# Nanobody replacements against the Cytophagales S23 ribosomal protein

The target was the S23 ribosomal protein from Cytophagales: MAKVEQFEDLIVWQEGLAQAIGIYKLLADCKDYSLRDQMRRSSVSVPSNIAEGFERHANKEFIRFLRIAKGSNGELRTQIHLAVAVNLLDAETGQALIAKSRVISSMLQNLIKTRLERF

The starting nanobody, numbered sequentially along its chain: QVQLQESGGGLVQAGGSLRLSCTTSGFTDDIYLMSWFRQAPGEEREFVGEILVGTGTTRYADSVKGRFTISRDNAKNTFYLQMNSLKTEDTAVYYCARLDPNYTSGSAEYADPWGQGTQVTVSS

Modelled complex:
Amino acid sequence: MAKVEQFEDLIVWQEGLAQAIGIYKLLADCKDYSLRDQMRRSSVSVPSNIAEGFERHANKEFIRFLRIAKGSNGELRTQIHLAVAVNLLDAETGQALIAKSRVISSMLQNLIKTRLERF
Amino acid sequence: QVQLQESGGGLVQAGGSLRLSCTTSGFTDDIYLMSWFRQAPGEEREFVGEILVGTGTTRYADSVKGRFTISRDNAKNTFYLQMNSLKTEDTAVYYCARLDPNYTSGSAEYADPWGQGTQVTVSS
Repeated sequence: MAKVEQFEDLIVWQEGLAQAIGIYKLLADCKDYSLRDQMRRSSVSVPSNIAEGFERHANKEFIRFLRIAKGSNGELRTQIHLAVAVNLLDAETGQALIAKSRVISSMLQNLIKTRLERF
Repeated sequence: QVQLQESGGGLVQAGGSLRLSCTTSGFTDDIYLMSWFRQAPGEEREFVGEILVGTGTTRYADSVKGRFTISRDNAKNTFYLQMNSLKTEDTAVYYCARLDPNYTSGSAEYADPWGQGTQVTVSS
């Protein structure tokens, strides 16, 4: 795999950050503070763990933190399903967010596979 | 076999518009970057913009931001580069390329495959 100079260059980090920004904006007026805070924390954890794994400068650590980021993304996707089910988000908005979360999970899975096979 | 073919280039006056097309065949992946690059005579290939297939997220080089737009047709086999407010500095051969999003965004070094290019000439 070609060398990436900084974690900000990773598309999956950029997409994770954009997702977190979207969650913050979407829930700005949410009155369910518990679910809002949980969703915001899960969403921040995705790009944060990607960055932390990268900054450890060891392939095993990068893979470990990519897996943690993927787990946090699954937690967020669960919370989006819940938010739709309890009418905090409309179904159309929820489906768009779930689709984006699934893309991020696929990108993380593919990056983990690449790091396992080629490093 | 994955192939890319650009079309839509030509001669246009400064201030004008052109739309380039990139037709894909043989693509099986659900997630990839489709990127546009350009190369003026004597220069290296320069990143223009890209779309992440999967999310629809777009990015653009500062030199074209606000003037160029990338989109995809509903049949999902053609990408467009809409170029507005063209300047003579936009004169170049334009290429589309597929990039693996696991690497650096906008890096010509890791593009595979490339199209053959289409010439855009902007006259004053």

All structures and outcomes here came from predicting and scoring complexes, not from measurement.

## p.Thr55Tyr and p.Tyr103Trp

This variant enlarged binder Thr55 in CDR2 and Tyr103 in CDR3, whose contacts were unknown because the starting nanobody had no reliable placement on the target. It was inferior by the score. Placement stayed uncertain, and the starting sequence remained the working design.

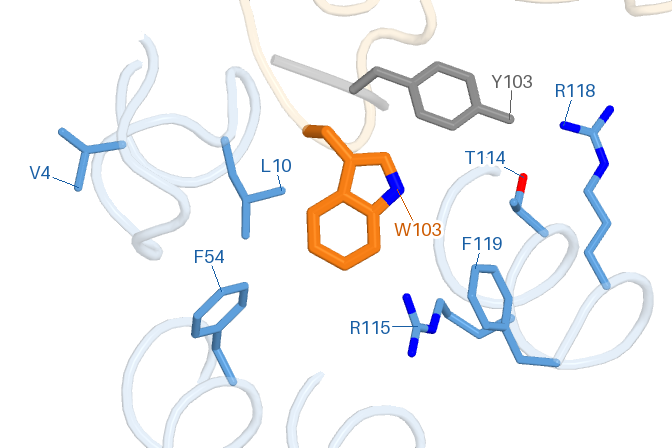
The p.Tyr103Trp site, with the old side chain gray, the new one orange, and target residues including Val4, Leu10 and Thr114 blue. Each close-up shows one of several predicted models, with close polar atoms joined by dashes; some don't hold up in repeat predictions, and the text doesn't count them.

## p.Asp30Asn

Binder Asp30 in CDR1, with no assignable partner, became its neutral amide counterpart. Predicted affinity was essentially unchanged. The binding geometry was still unresolved, and the working design kept aspartate.

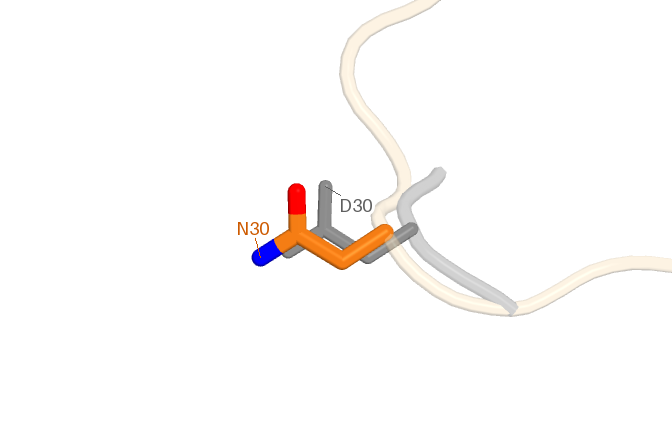
The p.Asp30Asn site, with no target residue near enough to draw.

## p.Ile31Met and p.Thr55Asn

Two beta-branched binder residues with unknown contacts, Ile31 in CDR1 and Thr55, became methionine and asparagine. The modelled interaction got weaker. No trustworthy complex emerged to explain why, and both were dropped.

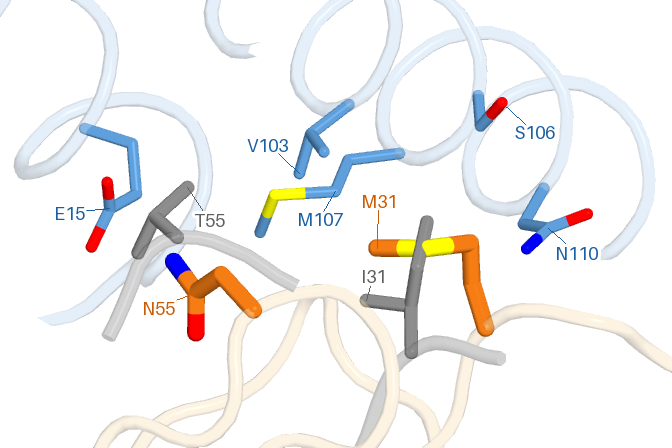
The p.Ile31Met and p.Thr55Asn sites with target Glu15, Val103, Ser106, Met107 and Asn110.

## p.Thr55Gly and p.Asn102Tyr

Binder Thr55 lost its side chain while Asn102 in CDR3 gained an aromatic ring; neither had a defined partner. Predicted affinity was lower. The nanobody's orientation remained doubtful, and the pair was discarded.

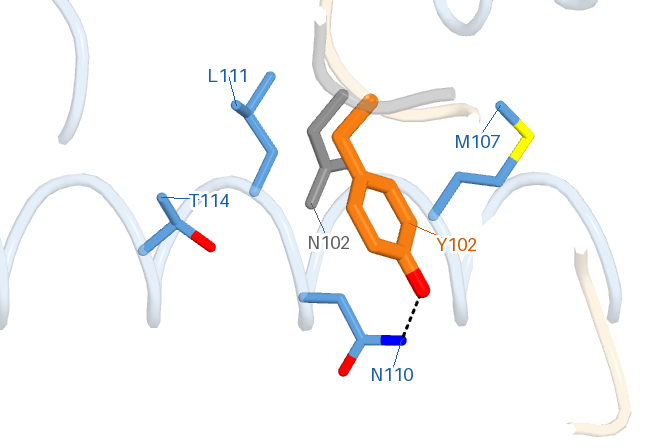
The p.Asn102Tyr site with target Met107, Asn110, Leu111 and Thr114.

## p.Leu33Pro

Proline replaced binder Leu33 in CDR1, another residue without established contacts. This variant was predicted to bind more tightly and became the working design. The complex now had a credible arrangement, with Pro33 against target Ile11. Proline restricts the backbone, so it may have steadied the loop while offering a compact nonpolar surface.

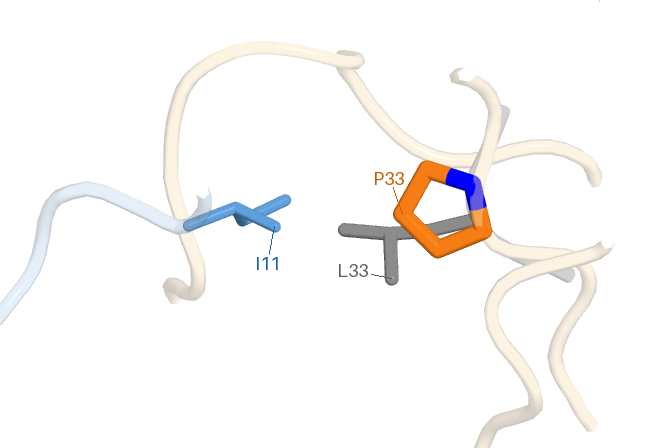
The p.Leu33Pro site with target Ile11.

## p.Leu99Gly and p.Tyr103Thr

Two binder CDR3 residues shrank: Leu99, which had no consistent target contact, and Tyr103, which lay against target Val4 and Leu10. Predicted affinity was much higher, and both replacements entered the working design.

Gly99 likewise had no regular partner, while Thr103 met target Ala2. Binder Leu52 shifted from target Met107 to Ile11, where binder Pro33 lost its packing. Binder Asn102 gained contact with target Met1 and gave up a hydrogen bond to target Thr114. Less bulk may have let CDR3 settle differently, though neither replacement could be credited alone.

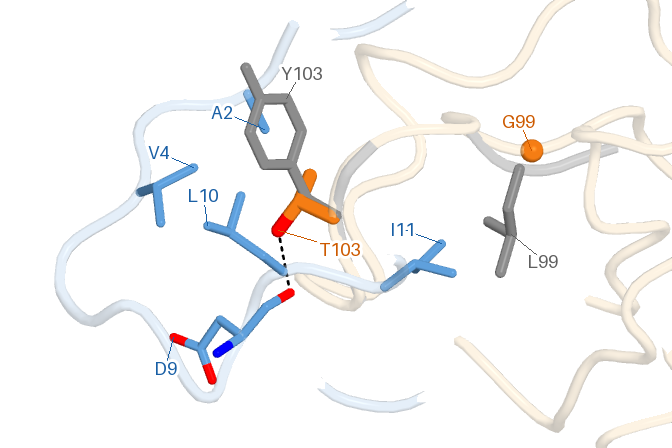
The p.Leu99Gly and p.Tyr103Thr sites with target Ala2, Val4, Asp9, Leu10 and Ile11.

## p.Thr104Glu

Glutamate replaced binder Thr104 in CDR3. The threonine shared a backbone-to-backbone hydrogen bond with target Asp9, bonded additionally to that residue's backbone and to target Gln14, and rested on target Ile11.

The modelled interaction got far weaker, so Thr104 stayed. The variant could not be placed reliably. A longer, negative side chain near target Asp9 probably could not reproduce the close hydrogen bonding of a small hydroxyl.

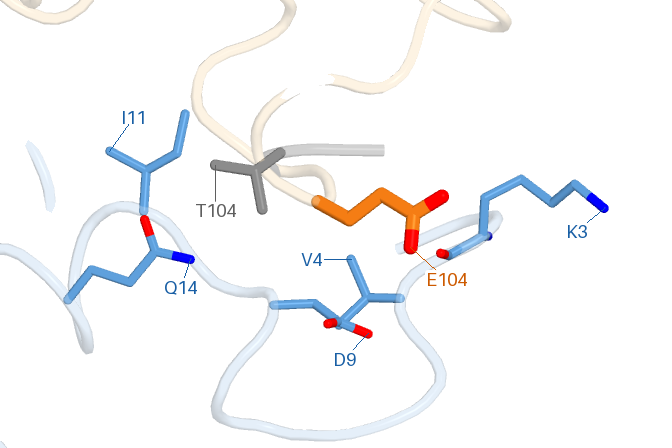
The p.Thr104Glu site with target residues including Asp9, Ile11 and Gln14.

## p.Asp30Trp and p.Asn102Gln

Binder Asp30, which only grazed target Val103, became tryptophan, and Asn102 was lengthened to glutamine. The asparagine had touched target Met1 and Leu111, hydrogen-bonded to target Asn110, and paired backbones with target Ile11. The variant was markedly inferior by the score and was set aside.

Trp30 reached target Arg102, Val103 and Ser106, and binder Leu52 gained target Met107. Gln102 kept the packing and backbone pairing but traded the Asn110 bond for bonding and packing with target Thr114. The added contacts did not explain the decline.

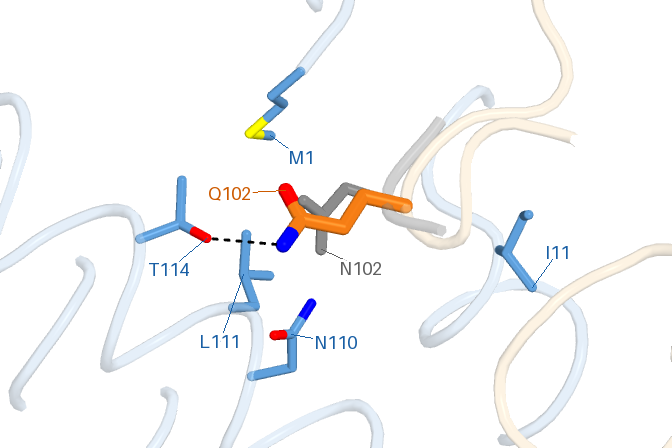
The p.Asn102Gln site with target Met1, Ile11, Asn110, Leu111 and Thr114.

## p.Ile31Gln and p.Asn102Met

Binder Ile31, seated against Ser106, Met107 and Asn110 on a target helix, became polar glutamine. Binder Asn102, hydrogen-bonded to that same Asn110, became methionine. The pair was expected to hurt badly and was not kept. No dependable arrangement remained; losing isoleucine's compact hydrophobic fit was one plausible cause.

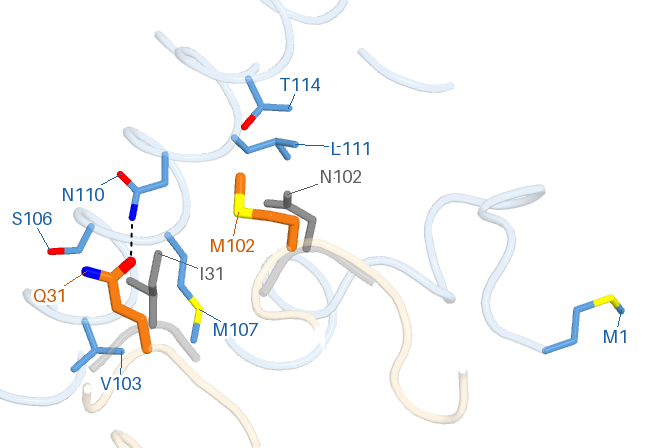
The p.Ile31Gln and p.Asn102Met sites with target residues including Met1, Ser106, Met107 and Asn110.

## p.Thr103Tyr and p.Thr104Arg

Binder Thr103, touching target Ala2, reverted to tyrosine, while Thr104, bonded to target Asp9 and Gln14, became arginine. Predicted affinity was lower, and both threonines stayed.

Tyr103 covered target Met1, Ala2 and Val4, and binder Pro33 regained target Ile11. Arg104 preserved the backbone pairing and the Gln14 bond, but lost threonine's Ile11 packing and side-chain bond to the Asp9 backbone, which may have outweighed the gains.

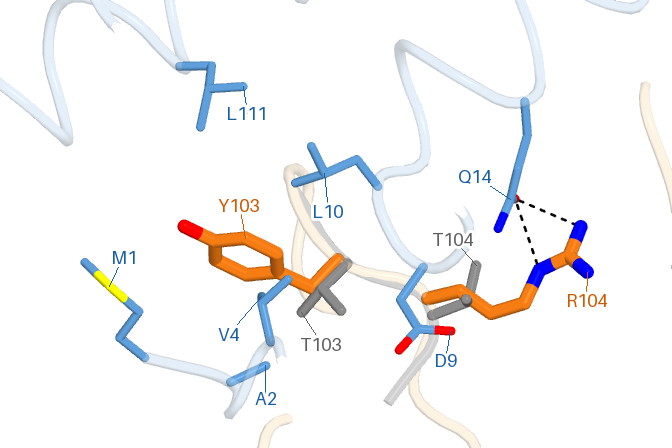
The p.Thr103Tyr and p.Thr104Arg sites with target residues including Met1, Ala2, Val4, Asp9 and Gln14.

## p.Pro101Asn

Asparagine replaced binder Pro101 in CDR3, which only brushed target Ile11 and Asn110. The variant was predicted to bind far more weakly, so proline stayed. The complex became ill-defined, suggesting that the ring mattered for shaping the loop despite its scant direct contact.

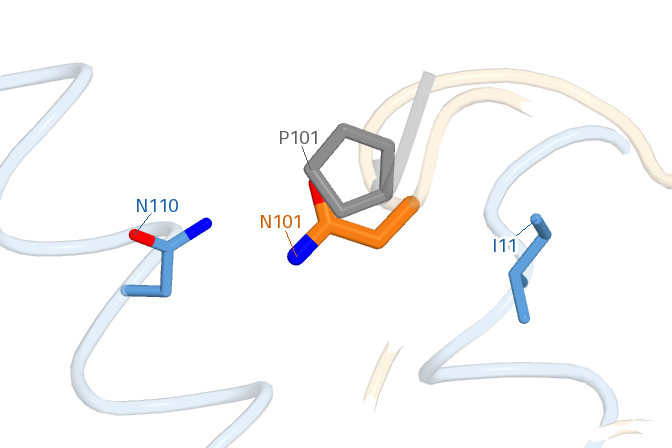
The p.Pro101Asn site with target Ile11 and Asn110.

## p.Asn102Phe and p.Thr104Pro

Binder Asn102 and Thr104, which paired backbones with target Ile11 and Asp9 respectively, became phenylalanine and proline. By the score this was greatly inferior, and it was dropped. No convincing placement survived. Proline has neither a backbone NH nor a hydroxyl, so it may have disrupted the bonding to Asp9.

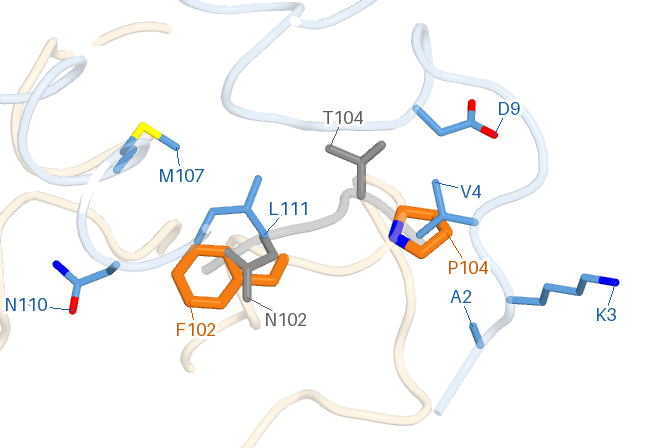
The p.Asn102Phe and p.Thr104Pro sites with target residues including Asp9, Asn110 and Leu111.

## p.Pro33Tyr

Binder Pro33, now in marginal contact with target Ile11, became tyrosine. Predicted affinity was far lower, and the working design retained proline. The nanobody's position became uncertain, consistent with this site favoring a compact, rigid residue over either leucine or tyrosine.

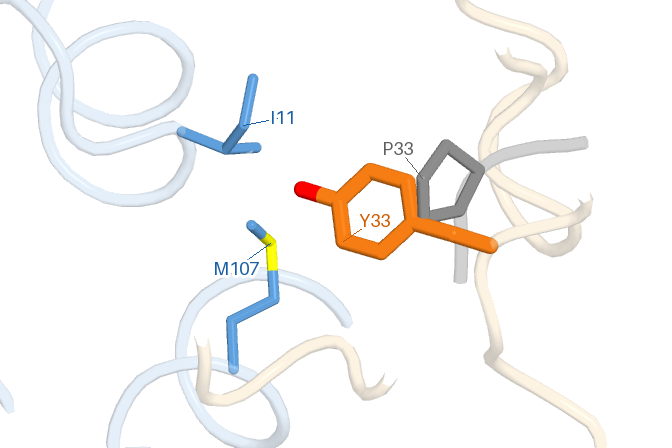
The p.Pro33Tyr site with target Ile11 and Met107.

## p.Thr103Tyr and p.Tyr110His

Tyrosine replaced binder Thr103 beside target Ala2, and histidine replaced binder Tyr110, a CDR3 residue lying on target Met1 and Ala2. The modelled interaction got weaker, and neither was kept.

Tyr103 met target Val4 and Leu10, while His110 retained only Met1. Binder Asn102 lost target Met1, although binder Leu52 gained target Met107. Thinner coverage of the target's N-terminus was a likely cost.

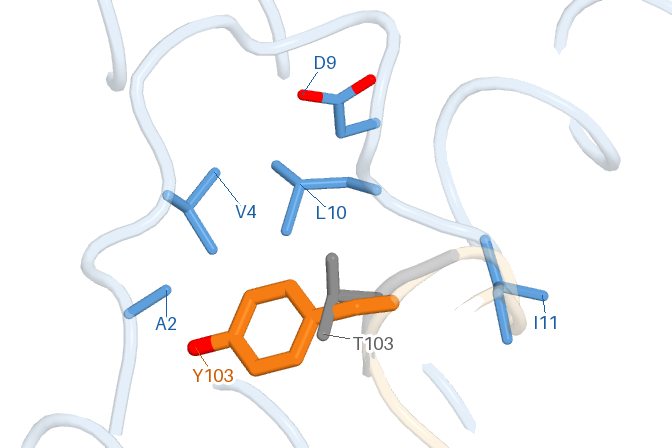
The p.Thr103Tyr site with target Ala2, Val4, Asp9, Leu10 and Ile11.

## p.Asn102Gln and p.Tyr110Phe

Binder Asn102, bonded to target Asn110, grew by a methylene, while binder Tyr110, against target Met1 and Ala2, shed its hydroxyl. The combination was expected to hurt and was discarded.

Phe110 held the same partners, and Gln102 again bonded to target Thr114 instead of Asn110. The longer amide may have fitted less well, but the missing hydroxyl could also have mattered.

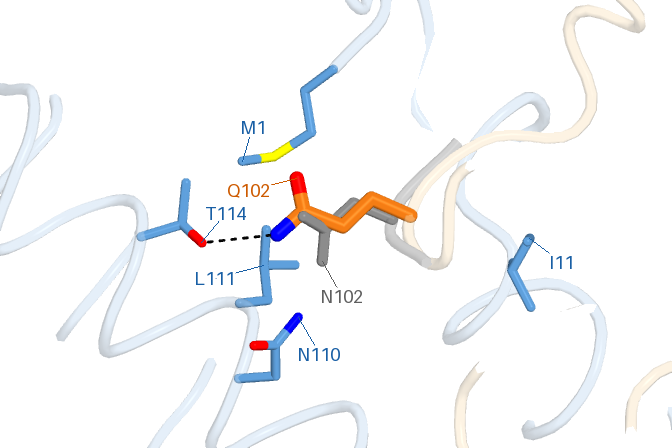
The p.Asn102Gln site with target Met1, Ile11, Asn110, Leu111 and Thr114.

## p.Thr103Tyr and p.Thr104Met

Binder Thr103, next to target Ala2, became tyrosine, and Thr104, engaging target Asp9, Ile11 and Gln14, became methionine. This variant was predicted to bind more weakly, leaving the working design unchanged.

Tyr103 touched target Ala2, Val4 and Asp9, and binder Asp30, Pro33 and Thr55 picked up packing. Met104 kept the backbone pairing but merely leaned on Gln14. Extra packing apparently did not make up for the lost hydroxyl bonds.

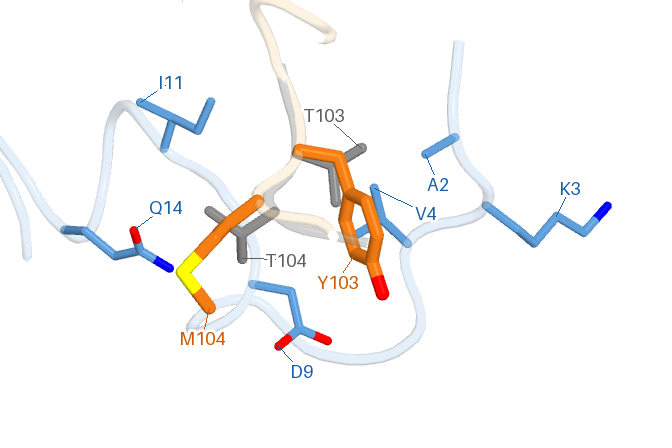
The p.Thr103Tyr and p.Thr104Met sites with target residues including Ala2, Val4, Asp9 and Gln14.

## p.Asn102Tyr and p.Thr104Ile

Binder Asn102, by target Met1, Asn110 and Leu111, became tyrosine, while Thr104, bonded to target Asp9 and Gln14, became isoleucine. The modelled interaction got much weaker, and both were dropped. The complex was no longer well defined. Isoleucine keeps threonine's branching without its hydroxyl, a possible cause, though Tyr102 could have contributed.

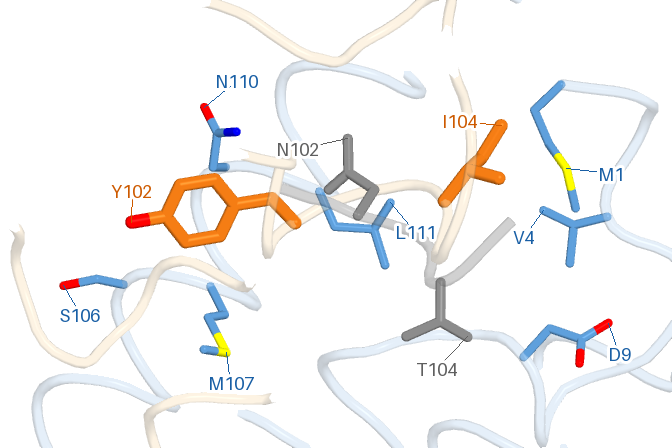
The p.Asn102Tyr and p.Thr104Ile sites with target residues including Met1, Asp9, Asn110 and Leu111.

## p.Asp30Asn and p.Asn102Phe

Binder Asp30, skimming target Val103, became asparagine. Binder Asn102, touching target Met1 and Leu111 and bonded to Asn110, became phenylalanine. The variant was superior by the score and became the working design.

Asn30 remained peripheral. Phe102 kept the backbone pairing with target Ile11 and nestled among target Met1, Asn110, Leu111 and Thr114, while binder Thr103 lost target Ala2. Broader nonpolar packing plausibly outweighed the lost Asn110 bond. The earlier neutral result for p.Asp30Asn pointed toward phenylalanine, but came from a different background.

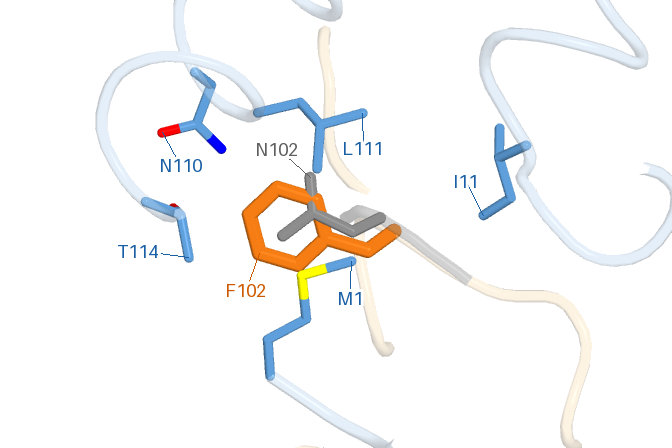
The p.Asn102Phe site with target Met1, Ile11, Asn110, Leu111 and Thr114.

## The resulting design and the target's preferences

The best design combined p.Asp30Asn, p.Leu33Pro, p.Leu99Gly, p.Asn102Phe and p.Tyr103Thr, with a confidently modelled interface and far higher predicted affinity than the start: QVQLQESGGGLVQAGGSLRLSCTTSGFTDNIYPMSWFRQAPGEEREFVGEILVGTGTTRYADSVKGRFTISRDNAKNTFYLQMNSLKTEDTAVYYCARGDPFTTSGSAEYADPWGQGTQVTVSS

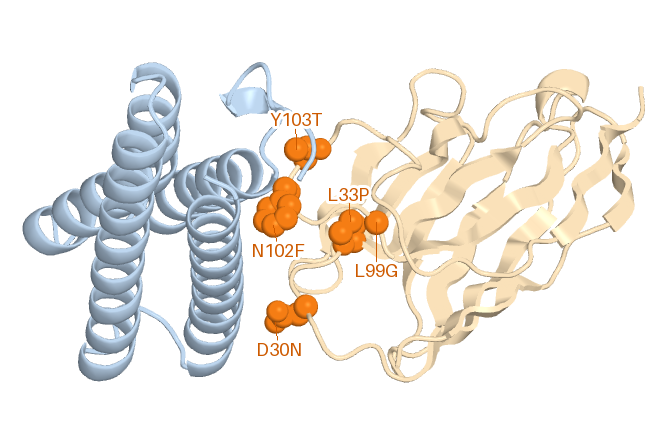
The whole final complex, with the target pale blue, the binder pale orange, and side chains differing from the start as orange spheres.

The predictions favored a CDR3 that paired backbones with target Asp9 and Ile11. Binder position 104 suited threonine, whose small hydroxyl could reach target Asp9 and Gln14. Position 102 suited a nonpolar aromatic ring beside target Met1 and Leu111, and binder Tyr110 covered the target's N-terminus.

Outside CDR3, hydrophobic binder Ile31 and Leu52 met the surface around target Met107 and Ile11, while binder Thr55 and Thr57 hydrogen-bonded to target Glu15; positions 52 and 57 were never varied. Prolines at binder 33 and 101, and small residues at 99 and 103 together, were also favored, probably for loop shape.

The predictions argued against replacing either proline or Thr104. Variants with glutamine at binder 31 or 102, tryptophan at 30, or tyrosine at 102 or 103 also fared poorly, although those replacements were only tested in pairs. More contacts alone did not mean higher predicted affinity.